# Single replacements in a nanobody against a fungal ACB domain

A phenylalanine just short of the C-terminus is the landmark of this site on an ACB domain-containing protein from Basidiomycota. It sits on a helix rich in glutamate, lysine and alanine, with the protein's N-terminus nearby.

Target sequence: MRYTSAQFDKAVATVGQLPKDGPVKPSQPDQLVFYGLYKQATVGDVNTSRPGMMDFVGKAKWDAWKNNEGLSSDDAKSKYVEAFLDILAKNDNEEGAKYKAEIEFA

Starting nanobody: QLQLVESGGGLVQAGGSLRLSCTASGSMGRAGWFRQGPGKEREFVAVIESDGVTTYYVDSVKGRFTISRDNAKNTLYLQMNSLKSEDTAVYYCAARKSPSYPRGYWGKGTRVTVSS

Here is the predicted structure of the unmutated complex.
């Protein structure tokens, strides 16, 4: 499904403001997926060298970004929204339903 | 274009009830209510799925507010009981046209004022 830039912006803000003690808790792999799609949507294809030995976090982030190479900005935005909504769908809770409604109506 | 028109707002005493309606110009998918109190950001109140059964509410209105819909009339309702002063807001109807259409639509709002 295609989502708008406004829906993407709302999803990004929501993900960045999730309460640490709330019922919606993206996993570490989920957070890398969000990072990679965000970079693809806002910057485009990866434009840096893969980080060197011992920078395990930097490599993981770079790989997550590289994984989206070739996606247009609009497609990356849509995949970002889809990824977050999929997380919300896994946990049937009122907080998640609120976020879903806010994003879908953005 | 889906057009949404809210009605039923007004002045009510604390502890009272109001029923809000939202009439759509066509069929609605997922639909809900938001509200904006004085000096506050718009906040989620309630949402109902197209099945007319699956509902979700913000904690502060649970047990007091009931969202419902009549798909034959393209109408969304919010029954508001046991009203409190903090429920004072402009209430907005929001809906999607269908699950496959990403754009959400908003009404102009209807004012609810709860006096003590």
């Amino acid at each position: 499904m295609r989502y708008t830039s406004a829906q993407f912006d709302k999803a990004v803000a929501t993900v960045g403001q999730l309460p640490k003690d709330g019922p919606v808790k993206p996993s570490q792999p989920d957070q890398l997926v969000f990072y990679g799609l965000y970079k693809q949507a806002t910057v485009g294809d990866v434009n840096t060298s893969r980080p060197g030995m011992m920078d395990f976090v930097g490599k993981a982030k770079w790989d997550a970004w590289k994984n989206n190479e070739g996606l247009s900005s609009d497609d990356a935005k849509s995949k970002y929204v889809e990824a977050f909504l999929d997380i919300l769908a896994k946990n049937d809770n009122e907080e998640g339903a609120k976020y879903k409604a806010e994003i879908e109506f953005a | 274009q889906l057009q949404l028109v809210e009605s039923g707002g007004g002045l009510v005493q604390a502890g009272g009830s109001l029923r809000l309606s939202c009439t759509a110009s066509g069929s609605m998918g997922r639909a809900g209510w938001f509200r904006q109190g004085p000096g506050k950001e718009r906040e989620f109140v309630a949402v109902i799925e197209s099945d007319g059964v699956t509902t979700y509410y913000v904690d502060s209105v649970k047990g007091r507010f009931t969202i419902s819909r009549d798909n034959a009339k393209n109408t969304l309702y919010l029954q508001m009981n046991s009203l409190k002063s903090e429920d004072t807001a402009v209430y907005y109807c929001a809906a999607r046209k269908s699950p496959s259409y990403p754009r959400g639509y908003w009404g102009k709002g209807t004012r609810v004022t709860v006096s003590s």

Numbering runs sequentially along each chain and follows no antibody scheme. All structures were modelled, and every verdict on binding is a prediction drawn from those models, with nothing measured.

In the starting model, nanobody F34, A94, R96 and W106 gathered around that phenylalanine, target F105. Nanobody R30 and R96 formed salt bridges with target E104. Further back along the helix, nanobody F44 lay against target K98 and A101, while nanobody Y56, Y57 and K62 met target E94.

1. R96V left predicted binding essentially unchanged. Valine, near the base of CDR3, kept the contact with target F105 but gave up the salt bridge to E104, and nanobody Y56 picked up target N93. That bridge therefore looked dispensable, although the starting design was retained.

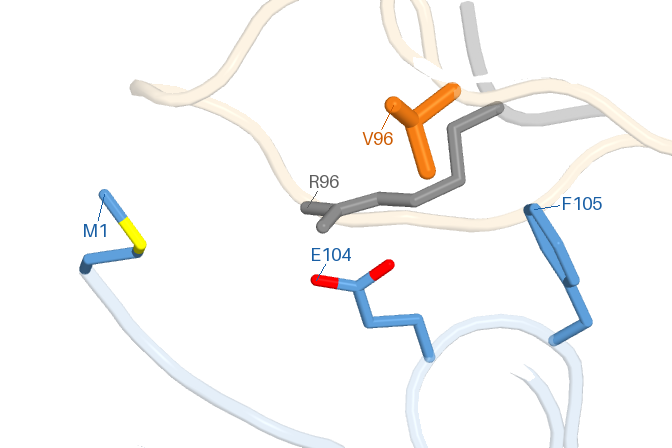
R96V beside target M1, E104 and F105, with the old side chain gray, the new one orange and target residues blue. In every panel, a dashed line is a polar contact in that particular model; only those that persist from model to model count as bonds in the text.

2. R30I made predicted binding far weaker. This CDR1 arginine had rested against target K100 and A101 and paired with E104, despite the lysine's like charge. Isoleucine has neither its reach nor its charge, and the mutant could not be placed reliably on the target.

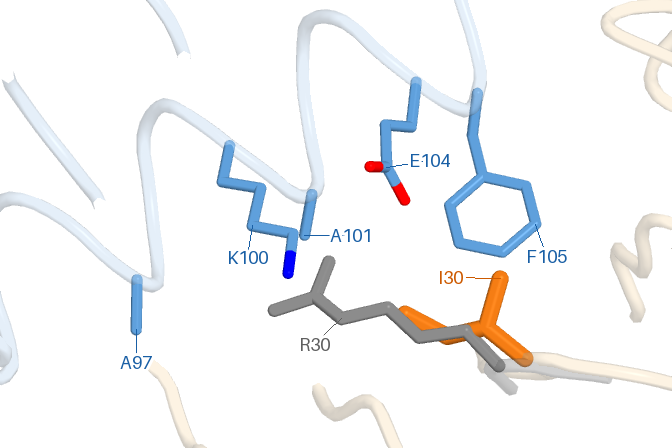
R30I with target A97, K100, A101, E104 and F105.

3. S100T performed about the same as the start in silico. The CDR3 serine had only grazed target M1, and threonine found no lasting partner. New contacts from nanobody R30 to the target A97 backbone and from nanobody Y56 to target N93 brought no evident benefit, so serine stayed.

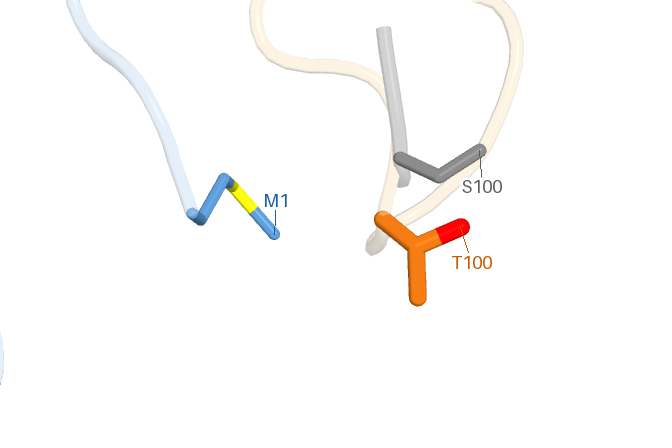
S100T near target M1.

4. R96I outperformed the start in silico and became the best design so far. Like valine, isoleucine lost the bridge to target E104 and stayed against F105. Here, however, nanobody R103 also gained a hydrogen bond to the target R2 backbone and a contact with T4. The extra carbon may have filled the space beside the ring better than valine did, helping to seat the loop.

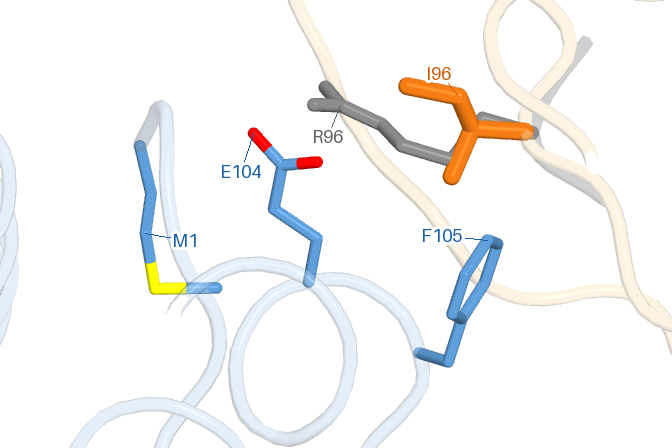
R96I with target M1, E104 and F105.

5. P102H was computed to be unfavorable against the R96I design. Histidine preserved proline's contact with target Y3 and its backbone hydrogen bond to Q7, and added packing and a hydrogen bond with R2. Neighbouring nanobody R103, though, lost its hold on target R2 and T4, which may have cost more than histidine supplied.

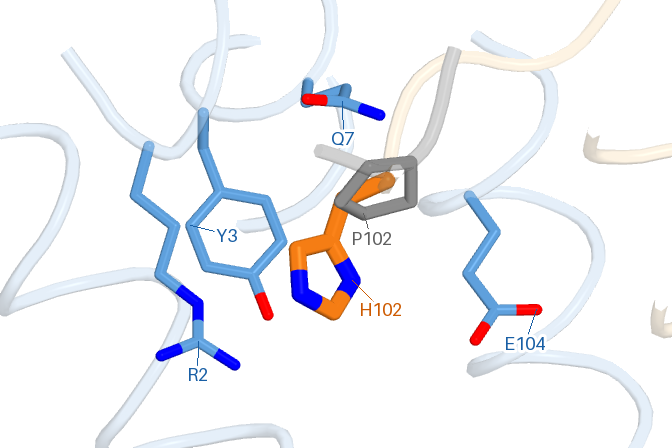
P102H among target R2, Y3, Q7 and E104.

6. With R103Y, predicted binding was much weaker than for the best design so far. Tyrosine still leaned on target T4, but arginine's hydrogen bonds to the backbone of target M1 and R2 disappeared. A guanidinium group suits exposed backbone carbonyls, and packing alone apparently could not substitute for it.

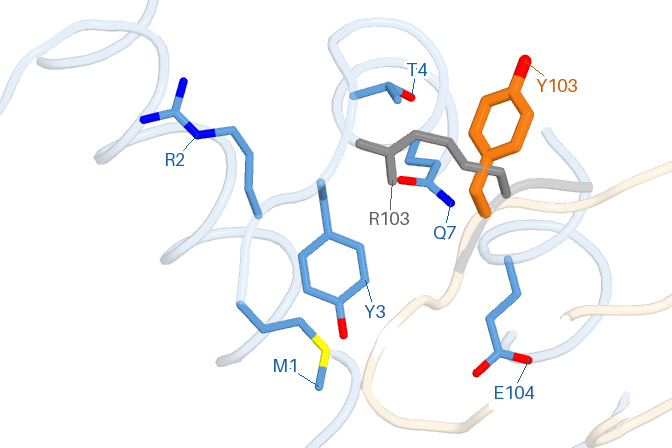
R103Y beside target M1, R2, Y3 and T4.

7. S50P strengthened predicted binding and was carried forward with R96I. Neither serine nor proline at this CDR2 position touched the target consistently. Elsewhere, nanobody V47 came against target F105 and nanobody P102 against target E104. Proline restricts the backbone, so an indirect effect on loop shape is plausible, but the contacts do not establish the cause.

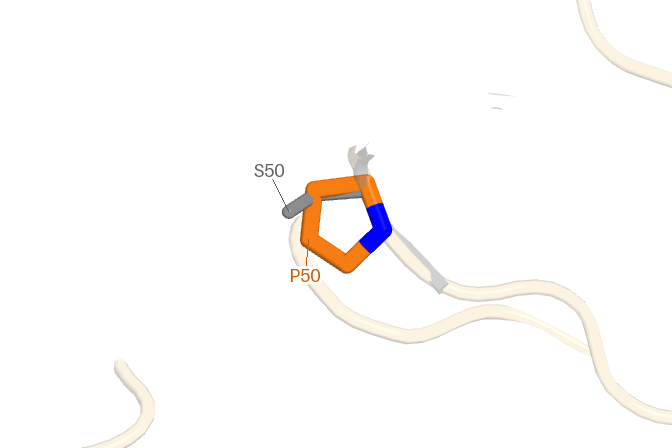
S50P, with no target residue close enough to be drawn.

8. I96N underperformed the S50P/R96I design in silico. Asparagine traded isoleucine's packing against target E104 and F105 for a hydrogen bond to E104. Nanobody V47, S100 and Y101 also lost contacts with target F105, R2 and M1, respectively. Covering the ring seemed to matter more here than offering the glutamate a polar partner.

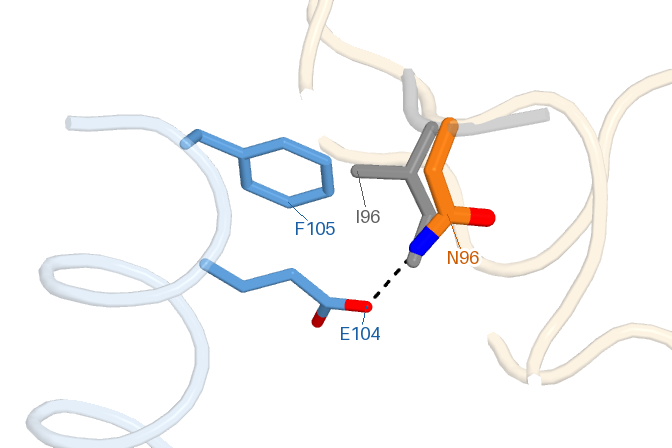
I96N next to target E104 and F105.

9. Y101D was computed to be highly unfavorable. The CDR3 tyrosine had lain across target M1 and R2, whereas the aspartate mutant gave no dependable model of the complex. An acid might look attractive near that arginine, but the broad aromatic surface was probably what this position needed.

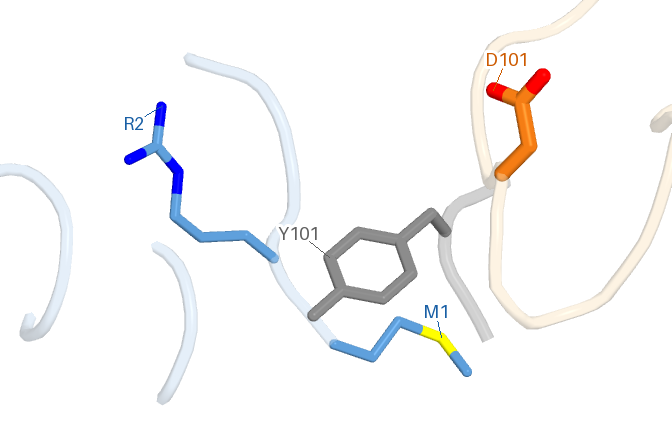
Y101D with target M1 and R2.

10. R30V fell far below the best design so far in silico. Valine could not reproduce arginine's salt bridge to target E104 and was probably too short to lie along K100. As with isoleucine here, no convincing bound arrangement emerged.

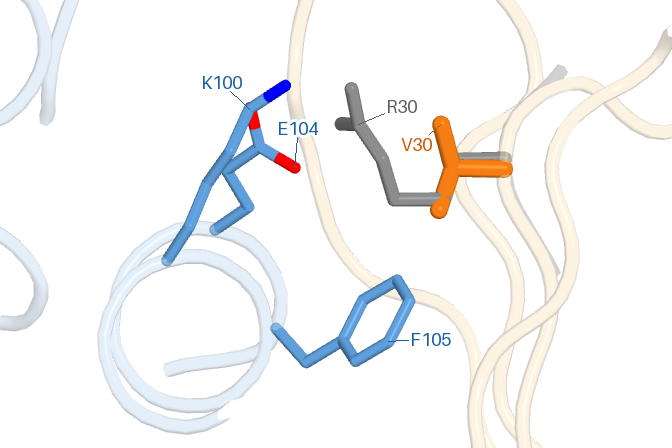
R30V near target K100, E104 and F105.

11. P99E gave stronger predicted binding, and the replacement joined S50P/R96I. Proline had merely brushed target R2, while glutamate made a backbone hydrogen bond to it, despite sitting near the like charge of target E104. Nanobody Y56 gained target N93, and the contacts that had appeared with S50P were lost. The benefit may have come from freeing the CDR3 backbone as much as from the acid itself.

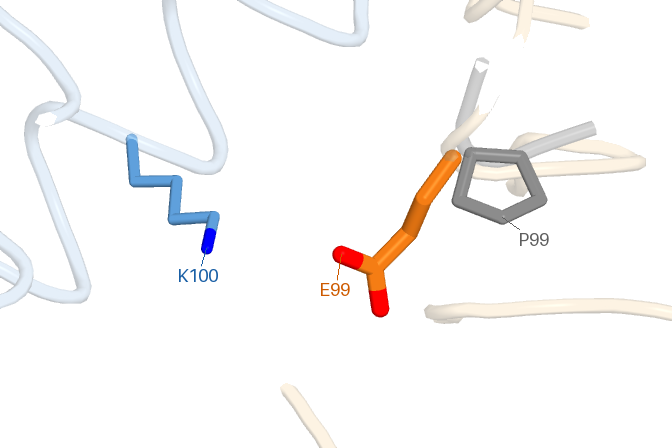
P99E with target K100.

12. A31N weakened predicted binding relative to S50P/R96I/P99E. Alanine and asparagine both made only glancing contact with target F105, so the contacts leave this result unexplained. A larger, polar side chain may simply have fitted the nanobody less well.

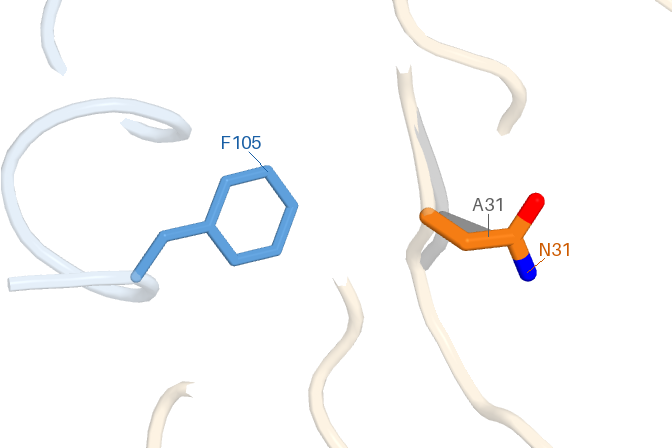
A31N beside target F105.

13. R30D underperformed by a wide margin in silico. It put a negative charge where arginine had paired with target E104, and the mutant's placement was uncertain. Repulsion from that glutamate may have compounded the loss of the bridge, with no apparent rescue by target K100.

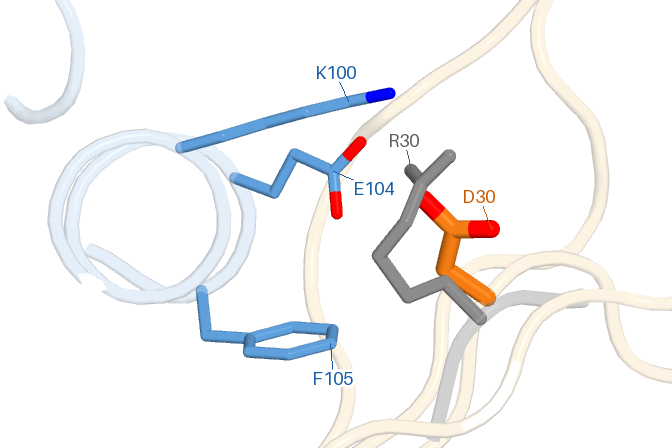
R30D with target K100, E104 and F105.

14. For I96H, predicted binding was far weaker. Isoleucine had fitted against target E104 and F105, but histidine yielded no trustworthy complex. Its rigid, polar ring may be ill suited to a space that accepted aliphatic side chains and a flexible arginine.

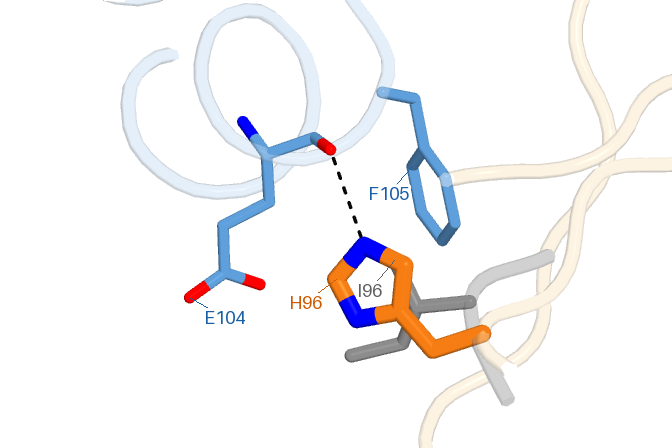
I96H beside target E104 and F105.

15. R30Y was computed to be strongly unfavorable. Arginine's contacts with target K100 and E104 gave way to a model too uncertain to interpret. Since a large aromatic fared as poorly as the aliphatic replacements, bulk alone seemed insufficient.

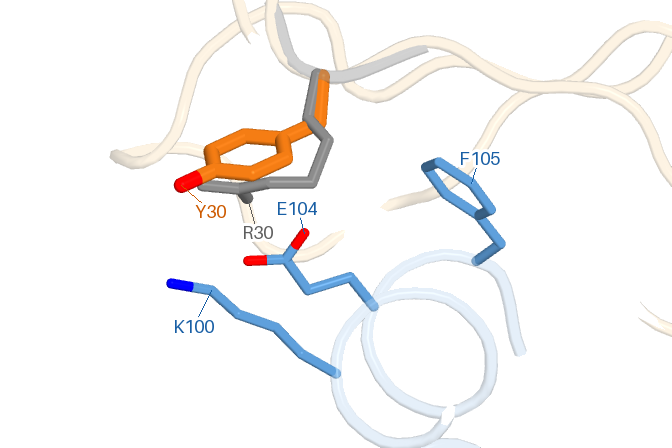
R30Y, laid onto the earlier design's pose, with target K100, E104 and F105.

16. R30T underperformed the best design so far in silico. Threonine only skimmed target E104 and F105, having lost both the salt bridge and the packing along K100. The drop was milder than for the other replacements here, for reasons the contacts do not reveal, but it again pointed to a need for length and positive charge.

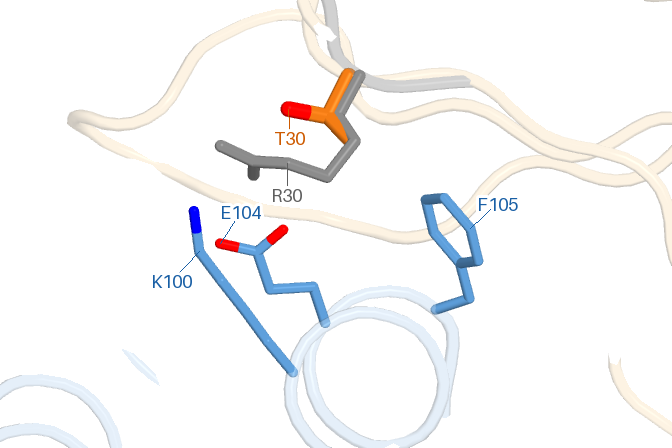
R30T near target K100, E104 and F105.

The best design overall was S50P/R96I/P99E, which had a confidently modelled interface and far stronger predicted binding than the start.

Final nanobody: QLQLVESGGGLVQAGGSLRLSCTASGSMGRAGWFRQGPGKEREFVAVIEPDGVTTYYVDSVKGRFTISRDNAKNTLYLQMNSLKSEDTAVYYCAAIKSESYPRGYWGKGTRVTVSS

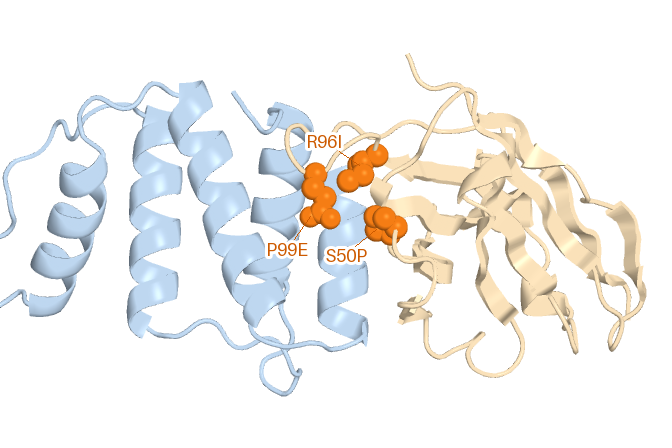
The whole final complex, with the target pale blue, the nanobody pale orange and the side chains of S50P/R96I/P99E as orange spheres.

Against this target, the predictions favor a hydrophobic surround for F105, supplied by nanobody F34, A94, I96 and W106. Of these, only position 96 was varied, and isoleucine suited it best. They also favor arginine at nanobody position 30 to pair with target E104. Nanobody F44, V47, Y56, Y57 and K62 lined the rest of the helix in the model, though their preferences went untested.

At the target's N-terminus, the predictions favor a CDR3 that makes hydrogen bonds involving the backbone, with glutamate at 99, tyrosine at 101, proline at 102 and arginine at 103. Nanobody position 100 tolerated serine or threonine, while alanine at 31 and proline at 50 were preferred despite little or no direct contact. The changes they argue against in the nanobody are replacing R30, putting asparagine or histidine at 96, exchanging the ring at 101 for an acid, and disturbing the bonds between R103 and the target backbone.